# Fitting a minibinder to a fimbrial chaperone

An exposed β-strand poses a double chemical problem: its backbone needs hydrogen-bond partners, while the side chains around it mix oily, polar and charged surfaces. The target here, an Escherichia coli fimbrial biogenesis chaperone, offers such a site to a 78-residue minibinder. All structures and outcomes are computed, and none has been checked by experiment.

Target sequence: MHKMKIYKILLGLFYLTPLFVNANDTGGVSLAPTRVILNEGKTSSIQFNNKTNEDLLLRAWISGYNKSDKSKDFVISPPLYRIKSNENIQFRINLLNGELPRDRESVFHINVLSIPPMVNDSQLQFAINSRVKLFYRPHKIAEKYNDEQIISGLSVVGSNSKVIIKNPSDFHITLDSVMVNNQRITSTIDFMIAPHSDIHIPFKNPKVISYRVIKDNGSKTKEIIKNI

Starting binder: MFSKVRLILYRDSFGDVKVTIKSGDYEDFVITFFPPDDEESLKRQIKDKKLREAVIKAVKYFEENGDDGEREFIFDLE

A model of the two together, with the target as the first chain:
Amino acid sequence: MHKMKIYKILLGLFYLTPLFVNANDTGGVSLAPTRVILNEGKTSSIQFNNKTNEDLLLRAWISGYNKSDKSKDFVISPPLYRIKSNENIQFRINLLNGELPRDRESVFHINVLSIPPMVNDSQLQFAINSRVKLFYRPHKIAEKYNDEQIISGLSVVGSNSKVIIKNPSDFHITLDSVMVNNQRITSTIDFMIAPHSDIHIPFKNPKVISYRVIKDNGSKTKEIIKNI
Amino acid sequence: MFSKVRLILYRDSFGDVKVTIKSGDYEDFVITFFPPDDEESLKRQIKDKKLREAVIKAVKYFEENGDDGEREFIFDLE
Repeated sequence: MHKMKIYKILLGLFYLTPLFVNANDTGGVSLAPTRVILNEGKTSSIQFNNKTNEDLLLRAWISGYNKSDKSKDFVISPPLYRIKSNENIQFRINLLNGELPRDRESVFHINVLSIPPMVNDSQLQFAINSRVKLFYRPHKIAEKYNDEQIISGLSVVGSNSKVIIKNPSDFHITLDSVMVNNQRITSTIDFMIAPHSDIHIPFKNPKVISYRVIKDNGSKTKEIIKNI
Repeated sequence: MFSKVRLILYRDSFGDVKVTIKSGDYEDFVITFFPPDDEESLKRQIKDKKLREAVIKAVKYFEENGDDGEREFIFDLE
């Protein structure tokens, strides 16, 4: 049952009958890019797009990774904005405080909460917080960034009961499409390995691991296969 | 009863939608959503009707808008 997706896509294409599609018909909200790199001494930005038919109230803040509370280390501007239907806005992100580690990358979340107008129809409504990773790179390490070296430096070790993936670099590495012995390894969140850290994947008698790496621009590498 | 419920949705690299239900005082409750899951399966997994309706609405929005990122949907269920 779980692998009906490809079959349904093909059937969907076959049964797609043209309807008049209005360019202003139902769309959503989005942020681009899908991750932001902020090098020390620089400014970064992210664009919010409102492709809905509604004006929205936007509230923007930076939080710690997987935290809800506003971080004191950054400012995002503007923090509050009324965005019109089919408008976009650029948010600007600046470091306020230099109390972050100097020898490694730090990770945060950019949050943009979109709040629809109140309507008196008693229908179930929702606000959406769109979240994107923010990576902060101190000057000391930013000039040393090299994705090929960082990726090739990952250490993968297998035992009878698990796979250990070690990241010796000063940067976060996010894995994608992780498989061990051709079996999917799933998570409720992505596989991100912090600087100088490791992750453990419980797995009996692992022999082969494969994965991709998500790069700064959001693209994925080709599959990387390692015998373990 | 929850006054506000947070649903964290993301699509994994294998195309499955993961839904994490944040109910405050309890551990996160996670559902892997394989659209189109039938309504009967969701009734077995989520007994509270309002919560179930919120999950269905969030998943539908997420699927229709082709998102690659993480989204948190915030519903007021009172």

The binder's fourth strand pairs with target Ala127 and Asn129. Its second helix lies against target Leu124, Phe126 and Ile128, and a loop reaches target Ser177, Met179 and Arg184. Each variant carries substitutions in the template, the best binder so far, and is compared with it. Residues numbered above 100 always belong to the target.

## Ile74Gln+Phe75Arg

Problem: What follows from Ile74Gln+Phe75Arg, both in the fourth strand?

Solution: A large loss is predicted. Gln74 keeps the backbone bond to Ala127. Phe75 rested against Leu124, Gln125 and Phe126; in a shifted pose, Arg75 still meets Leu124 and Phe126 and bonds to the Gln123 backbone. A charge may suit this oily patch poorly.

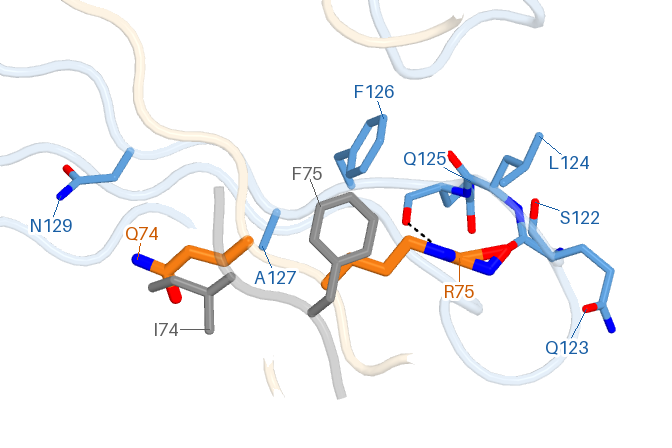
Ile74Gln+Phe75Arg near target Leu124, Phe126 and Ala127, with old side chains gray, new ones orange and target residues blue. Only one of the repeated predictions is pictured each time, with dashes for its possible hydrogen bonds; the discussion ignores those that don't recur across predictions.

## Glu53Tyr+Phe75Tyr

Problem: How does Glu53Tyr+Phe75Tyr, in the second helix and fourth strand, fare?

Solution: Predicted affinity is lower. Tyr53 leans on Leu124, which Glu53 only grazed, but Tyr75 lacks phenylalanine's contact with Gln125. The binder moves, and its Tyr61 leaves Phe126. The added bulk may disturb the fit.

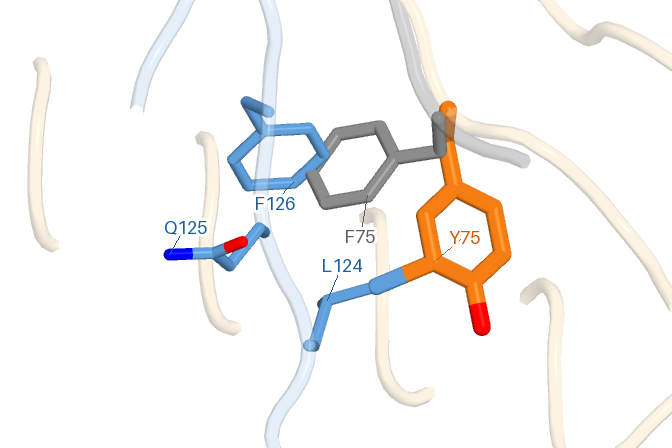
Phe75Tyr beside target Leu124, Gln125 and Phe126, with the old binder laid onto the new pose.

## Phe34Gln+Ile74Val

Problem: What does Phe34Gln+Ile74Val do, in a loop and the fourth strand?

Solution: It is predicted to impair binding. Binder position 34 has no lasting target contact before or after, and Val74 preserves the bond to Ala127. The pose shifts and binder Val30 leaves Thr188, but the substituted residues' contacts do not explain the loss.

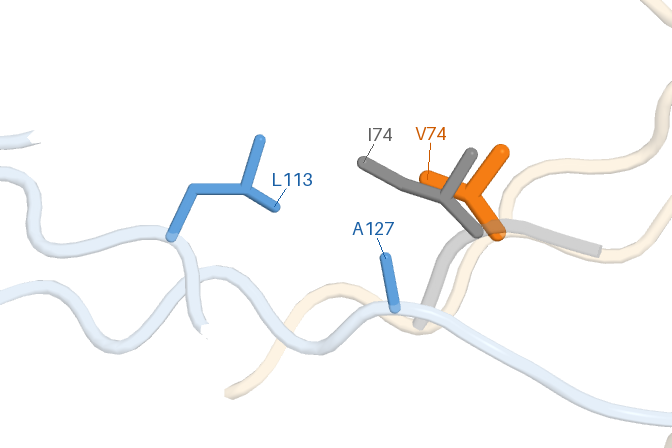
Ile74Val near target Leu113 and Ala127.

## Phe14Lys+Phe75Lys

Problem: What happens when Phe14Lys+Phe75Lys puts lysines in a loop and the fourth strand?

Solution: The predicted effect is strongly negative, and the binder cannot be placed reliably. Phe14 had covered Ser177, Met179 and Arg184, while Phe75 covered Leu124 through Phe126. Flexible cations probably replace these broad rings poorly, especially beside Arg184.

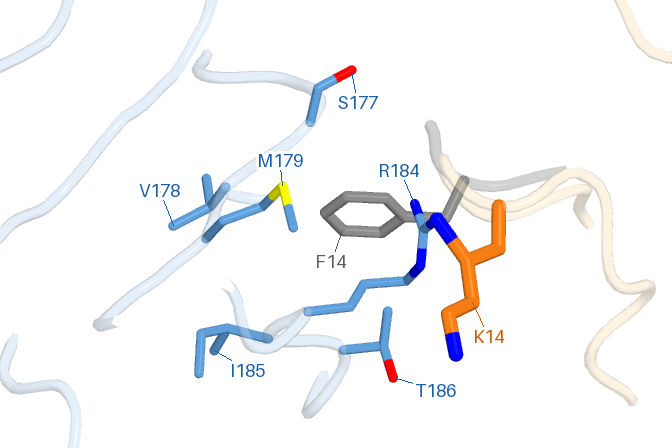
Phe14Lys near target Ser177, Met179 and Arg184.

## Ile8Gln+Phe73Lys

Problem: How does Ile8Gln+Phe73Lys, in the first and fourth strands, compare?

Solution: It is predicted to destabilize the complex severely, leaving no dependable pose. Ile8 only brushed Arg131, whereas Phe73 sat against Phe126 and Ile128. Losing that hydrophobic contact is a plausible cause, though Gln8 could also disturb the binder's fold.

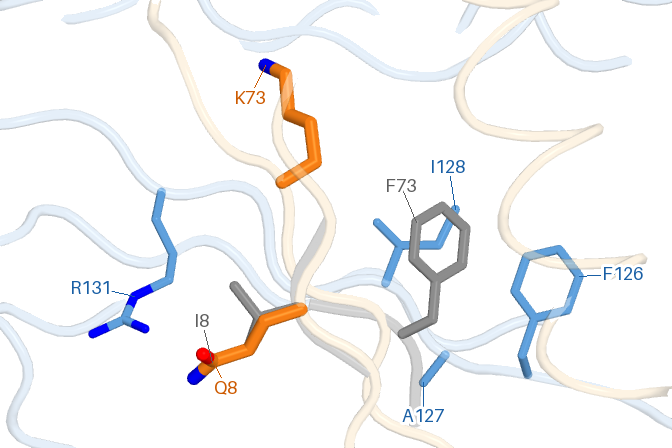
Ile8Gln+Phe73Lys near target Phe126, Ile128 and Arg131, with the variant laid onto the earlier pose.

## Phe14Leu+Val30Ile

Problem: What comes of the loop substitutions Phe14Leu+Val30Ile?

Solution: The result is a predicted loss. Binder Ile30 touches Thr188 as valine did. Leu14 keeps Arg184 but gives up Ser177 and Met179, suggesting that leucine covers too little of this surface.

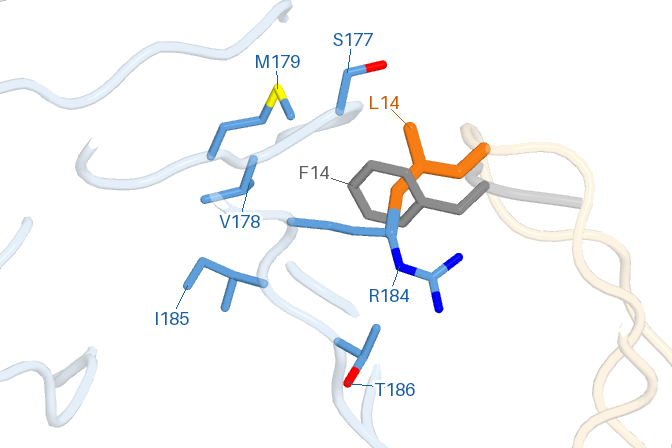
Phe14Leu beside target Ser177, Met179 and Arg184.

## Lys18Pro+Glu53Lys

Problem: What is the effect of Lys18Pro+Glu53Lys, in the second strand and second helix?

Solution: Predicted affinity is essentially unchanged, so the template stays. Pro18 drops lysine's faint contact with Thr186 and Ser187, and Lys53 skims Leu124 as glutamate did. Both positions seem peripheral.

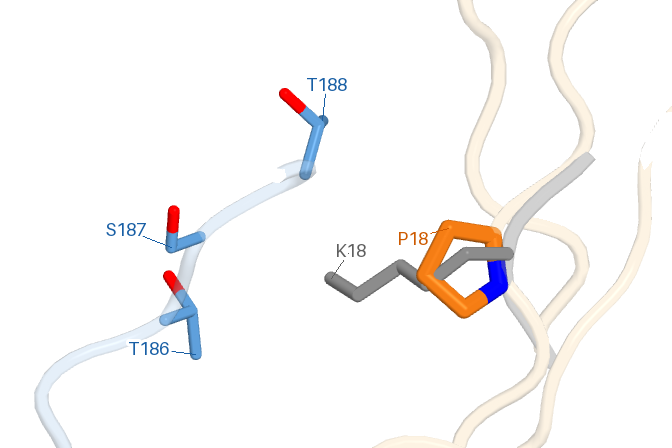
Lys18Pro near target Thr186, Ser187 and Thr188.

## Phe14Ile+Glu70Gln

Problem: How does Phe14Ile+Glu70Gln, in a loop and the fourth strand, perform?

Solution: The predicted effect is negative. In an altered pose, Ile14 meets Arg184 and Thr186 but misses Ser177 and Met179. Gln70 exchanges glutamate's salt bridge to Arg131 for backbone and side-chain hydrogen bonds. Either the missing ring or the missing charge could be responsible.

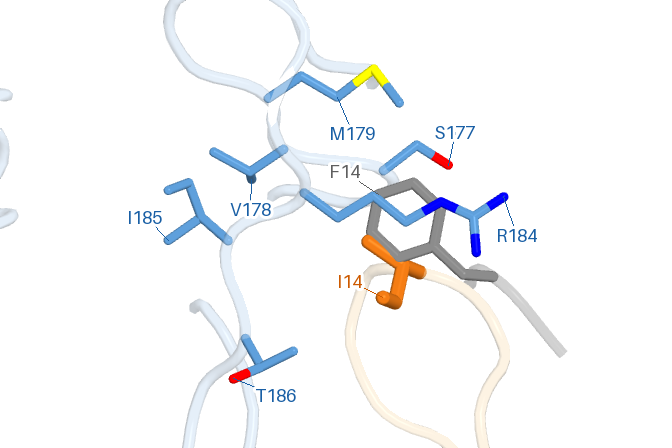
Phe14Ile near target Ser177, Met179, Arg184 and Thr186.

## Asp67Glu+Arg71Gln

Problem: What does Asp67Glu+Arg71Gln change, in the fourth strand and the loop before it?

Solution: It is predicted to improve binding and becomes the template. Glu67 reaches target Ser30, whereas the shorter Asp67 had no steady partner. Gln71 retains arginine's bond to the target Val29 backbone and its contact with Ile128, and adds a hydrogen bond to Ser130. Either new interaction may contribute.

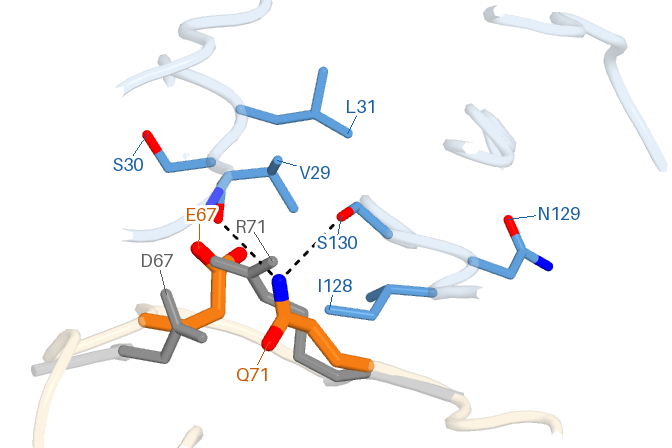
Asp67Glu+Arg71Gln beside target Val29, Ser30, Ile128 and Ser130.

## Phe14Leu+Glu53Tyr

Problem: How does this template respond to Phe14Leu+Glu53Tyr?

Solution: Predicted affinity falls sharply. Tyr53 again settles against Leu124, but Leu14 loses Met179 and Thr186, keeping Ser177 and Arg184. The pose changes, and binder Ser13 loses its bond to the Ser177 backbone. Both substitutions appeared in earlier predicted losses, so blame cannot be assigned.

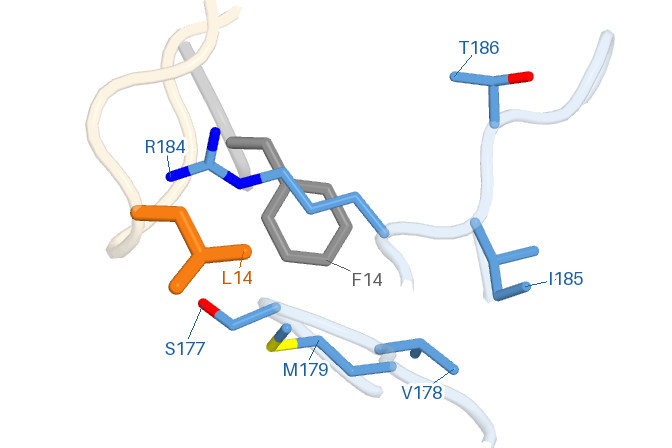
Phe14Leu near target Ser177, Met179, Arg184 and Thr186.

## Tyr10Trp+Ser13Gly

Problem: What results from Tyr10Trp+Ser13Gly, in the first strand and following loop?

Solution: The predicted effect is neutral, and neither substitution is kept. Trp10, like Tyr10 in this template, only grazes the region around Thr188. Ser13 touched Asp176 and bonded to Ser177; with the pose shifted, Gly13 bonds to both through its backbone, perhaps making a side chain unnecessary.

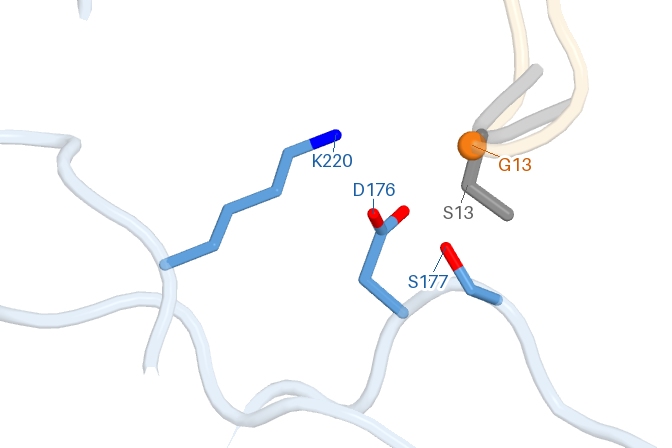
Ser13Gly near target Asp176, Ser177 and Lys220.

## Ser13Gly+Gly69Ile

Problem: What about Ser13Gly+Gly69Ile, in separate loops?

Solution: This is a predicted gain and the new template. Gly13 gives up serine's contact with Asp176 but bonds to Ser177. Gly69 had no steady contact, while Ile69 nestles against target Thr34 and Val132 as the pose adjusts. The added hydrophobic contact is the likelier cause, though it is never tested alone.

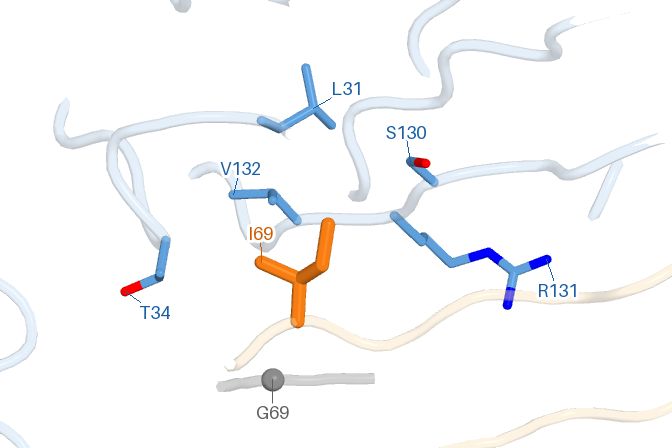
Gly69Ile beside target Leu31, Thr34 and Val132.

## Phe34Leu+Asp68Glu

Problem: How do the loop substitutions Phe34Leu+Asp68Glu fare?

Solution: Predicted binding holds level, and the template stands. Although the pose moves, binder position 34 stays clear of the target and Glu68 brushes target Thr34 as aspartate did. These conservative changes seem to offer the interface little.

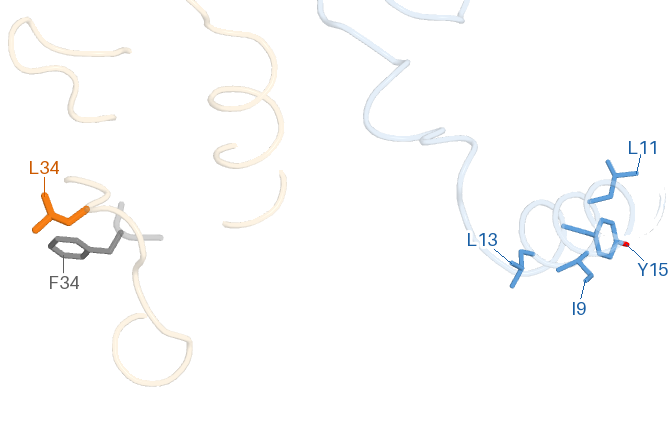
Phe34Leu with target Ile9, Leu11, Leu13 and Tyr15.

## Gly13Gln+Glu70Ser

Problem: What follows from Gly13Gln+Glu70Ser, in a loop and the fourth strand?

Solution: It is predicted to impair binding greatly. Gln13 keeps glycine's bond to Ser177 and gains contacts, including hydrogen bonds to the Val178 and Ile185 backbones. Ser70 maintains backbone pairing with Arg131 but loses the salt bridge. As with Gln70, the missing charge may matter, although burying a polar glutamine could also be costly.

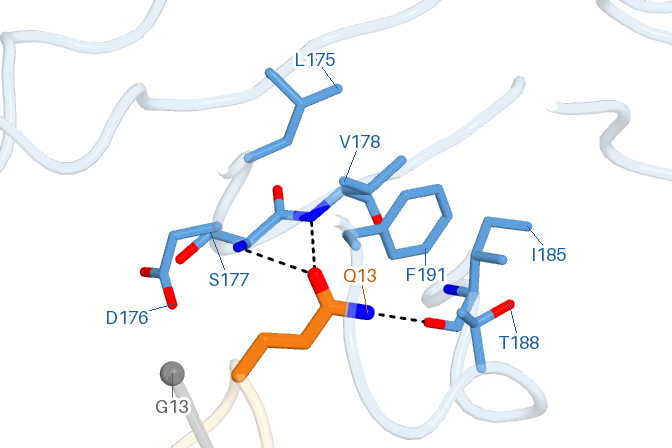
Gly13Gln among target Asp176, Ser177, Val178, Ile185 and Phe191.

## Tyr61Met+Asp68Gly

Problem: What does Tyr61Met+Asp68Gly do, in the second helix and following loop?

Solution: It is predicted to stabilize the complex and is carried forward. Met61 touches target Gly28, Phe126 and Ile128, as tyrosine did. Gly68 skims Arg131 and Val132 as well as target Thr34. The binder shifts: its Gly13 gains a bond to Lys220, its Asn65 bonds to target Val29 instead of Gly28, and its Glu67 nears the like-charged Asp176. Flexible methionine and glycine may permit a better fit, but the contacts leave the cause open.

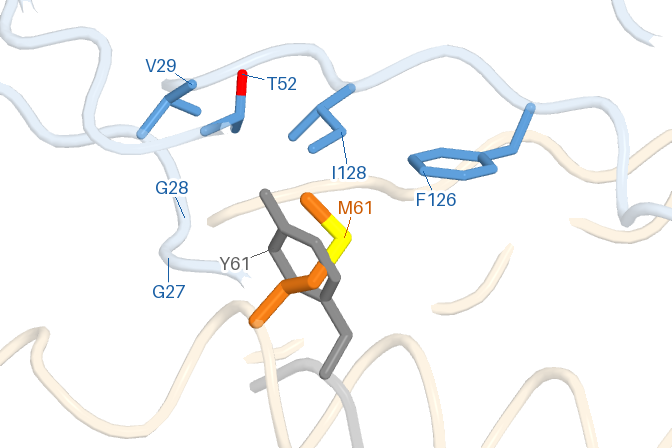
Tyr61Met beside target Gly28, Phe126 and Ile128.

## What this target wants

The best design carries Ser13Gly+Tyr61Met+Asp67Glu+Asp68Gly+Gly69Ile+Arg71Gln. Its predicted binding is far better than the starting binder's, and its interface is modelled with confidence.

Final binder: MFSKVRLILYRDGFGDVKVTIKSGDYEDFVITFFPPDDEESLKRQIKDKKLREAVIKAVKMFEENGEGIEQEFIFDLE

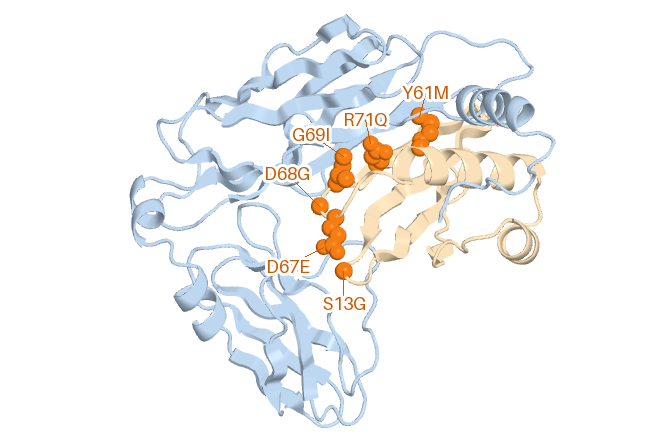
The final complex, with the target pale blue, the binder pale orange and side chains that differ from the start as orange spheres.

The predictions favor a binder strand whose positions 70, 72, 74 and 76 pair with the backbone of Arg131, Asn129, Ala127 and Gln125. Beside it, binder Met61, Phe73 and Phe75 form a hydrophobic cover over Leu124, Phe126 and Ile128, while Ile69 meets target Leu31 and Val132. Across the site, they favor phenylalanine at binder position 14, against Met179 and Arg184, preceded by a small residue that bonds to Ser177.

Among polar contacts, they favor binder Glu70 and Glu72 facing Arg131, Gln71 bonding to Ser130, and Glu67 within reach of Lys220.

Because the substitutions came in pairs, the warnings are inferences. The predictions argue against positive charges at binder positions 14, 73 and 75, aliphatic replacements for Phe14, tyrosine at 53 and removing the charge at 70. Extra contacts alone do not ensure a predicted gain.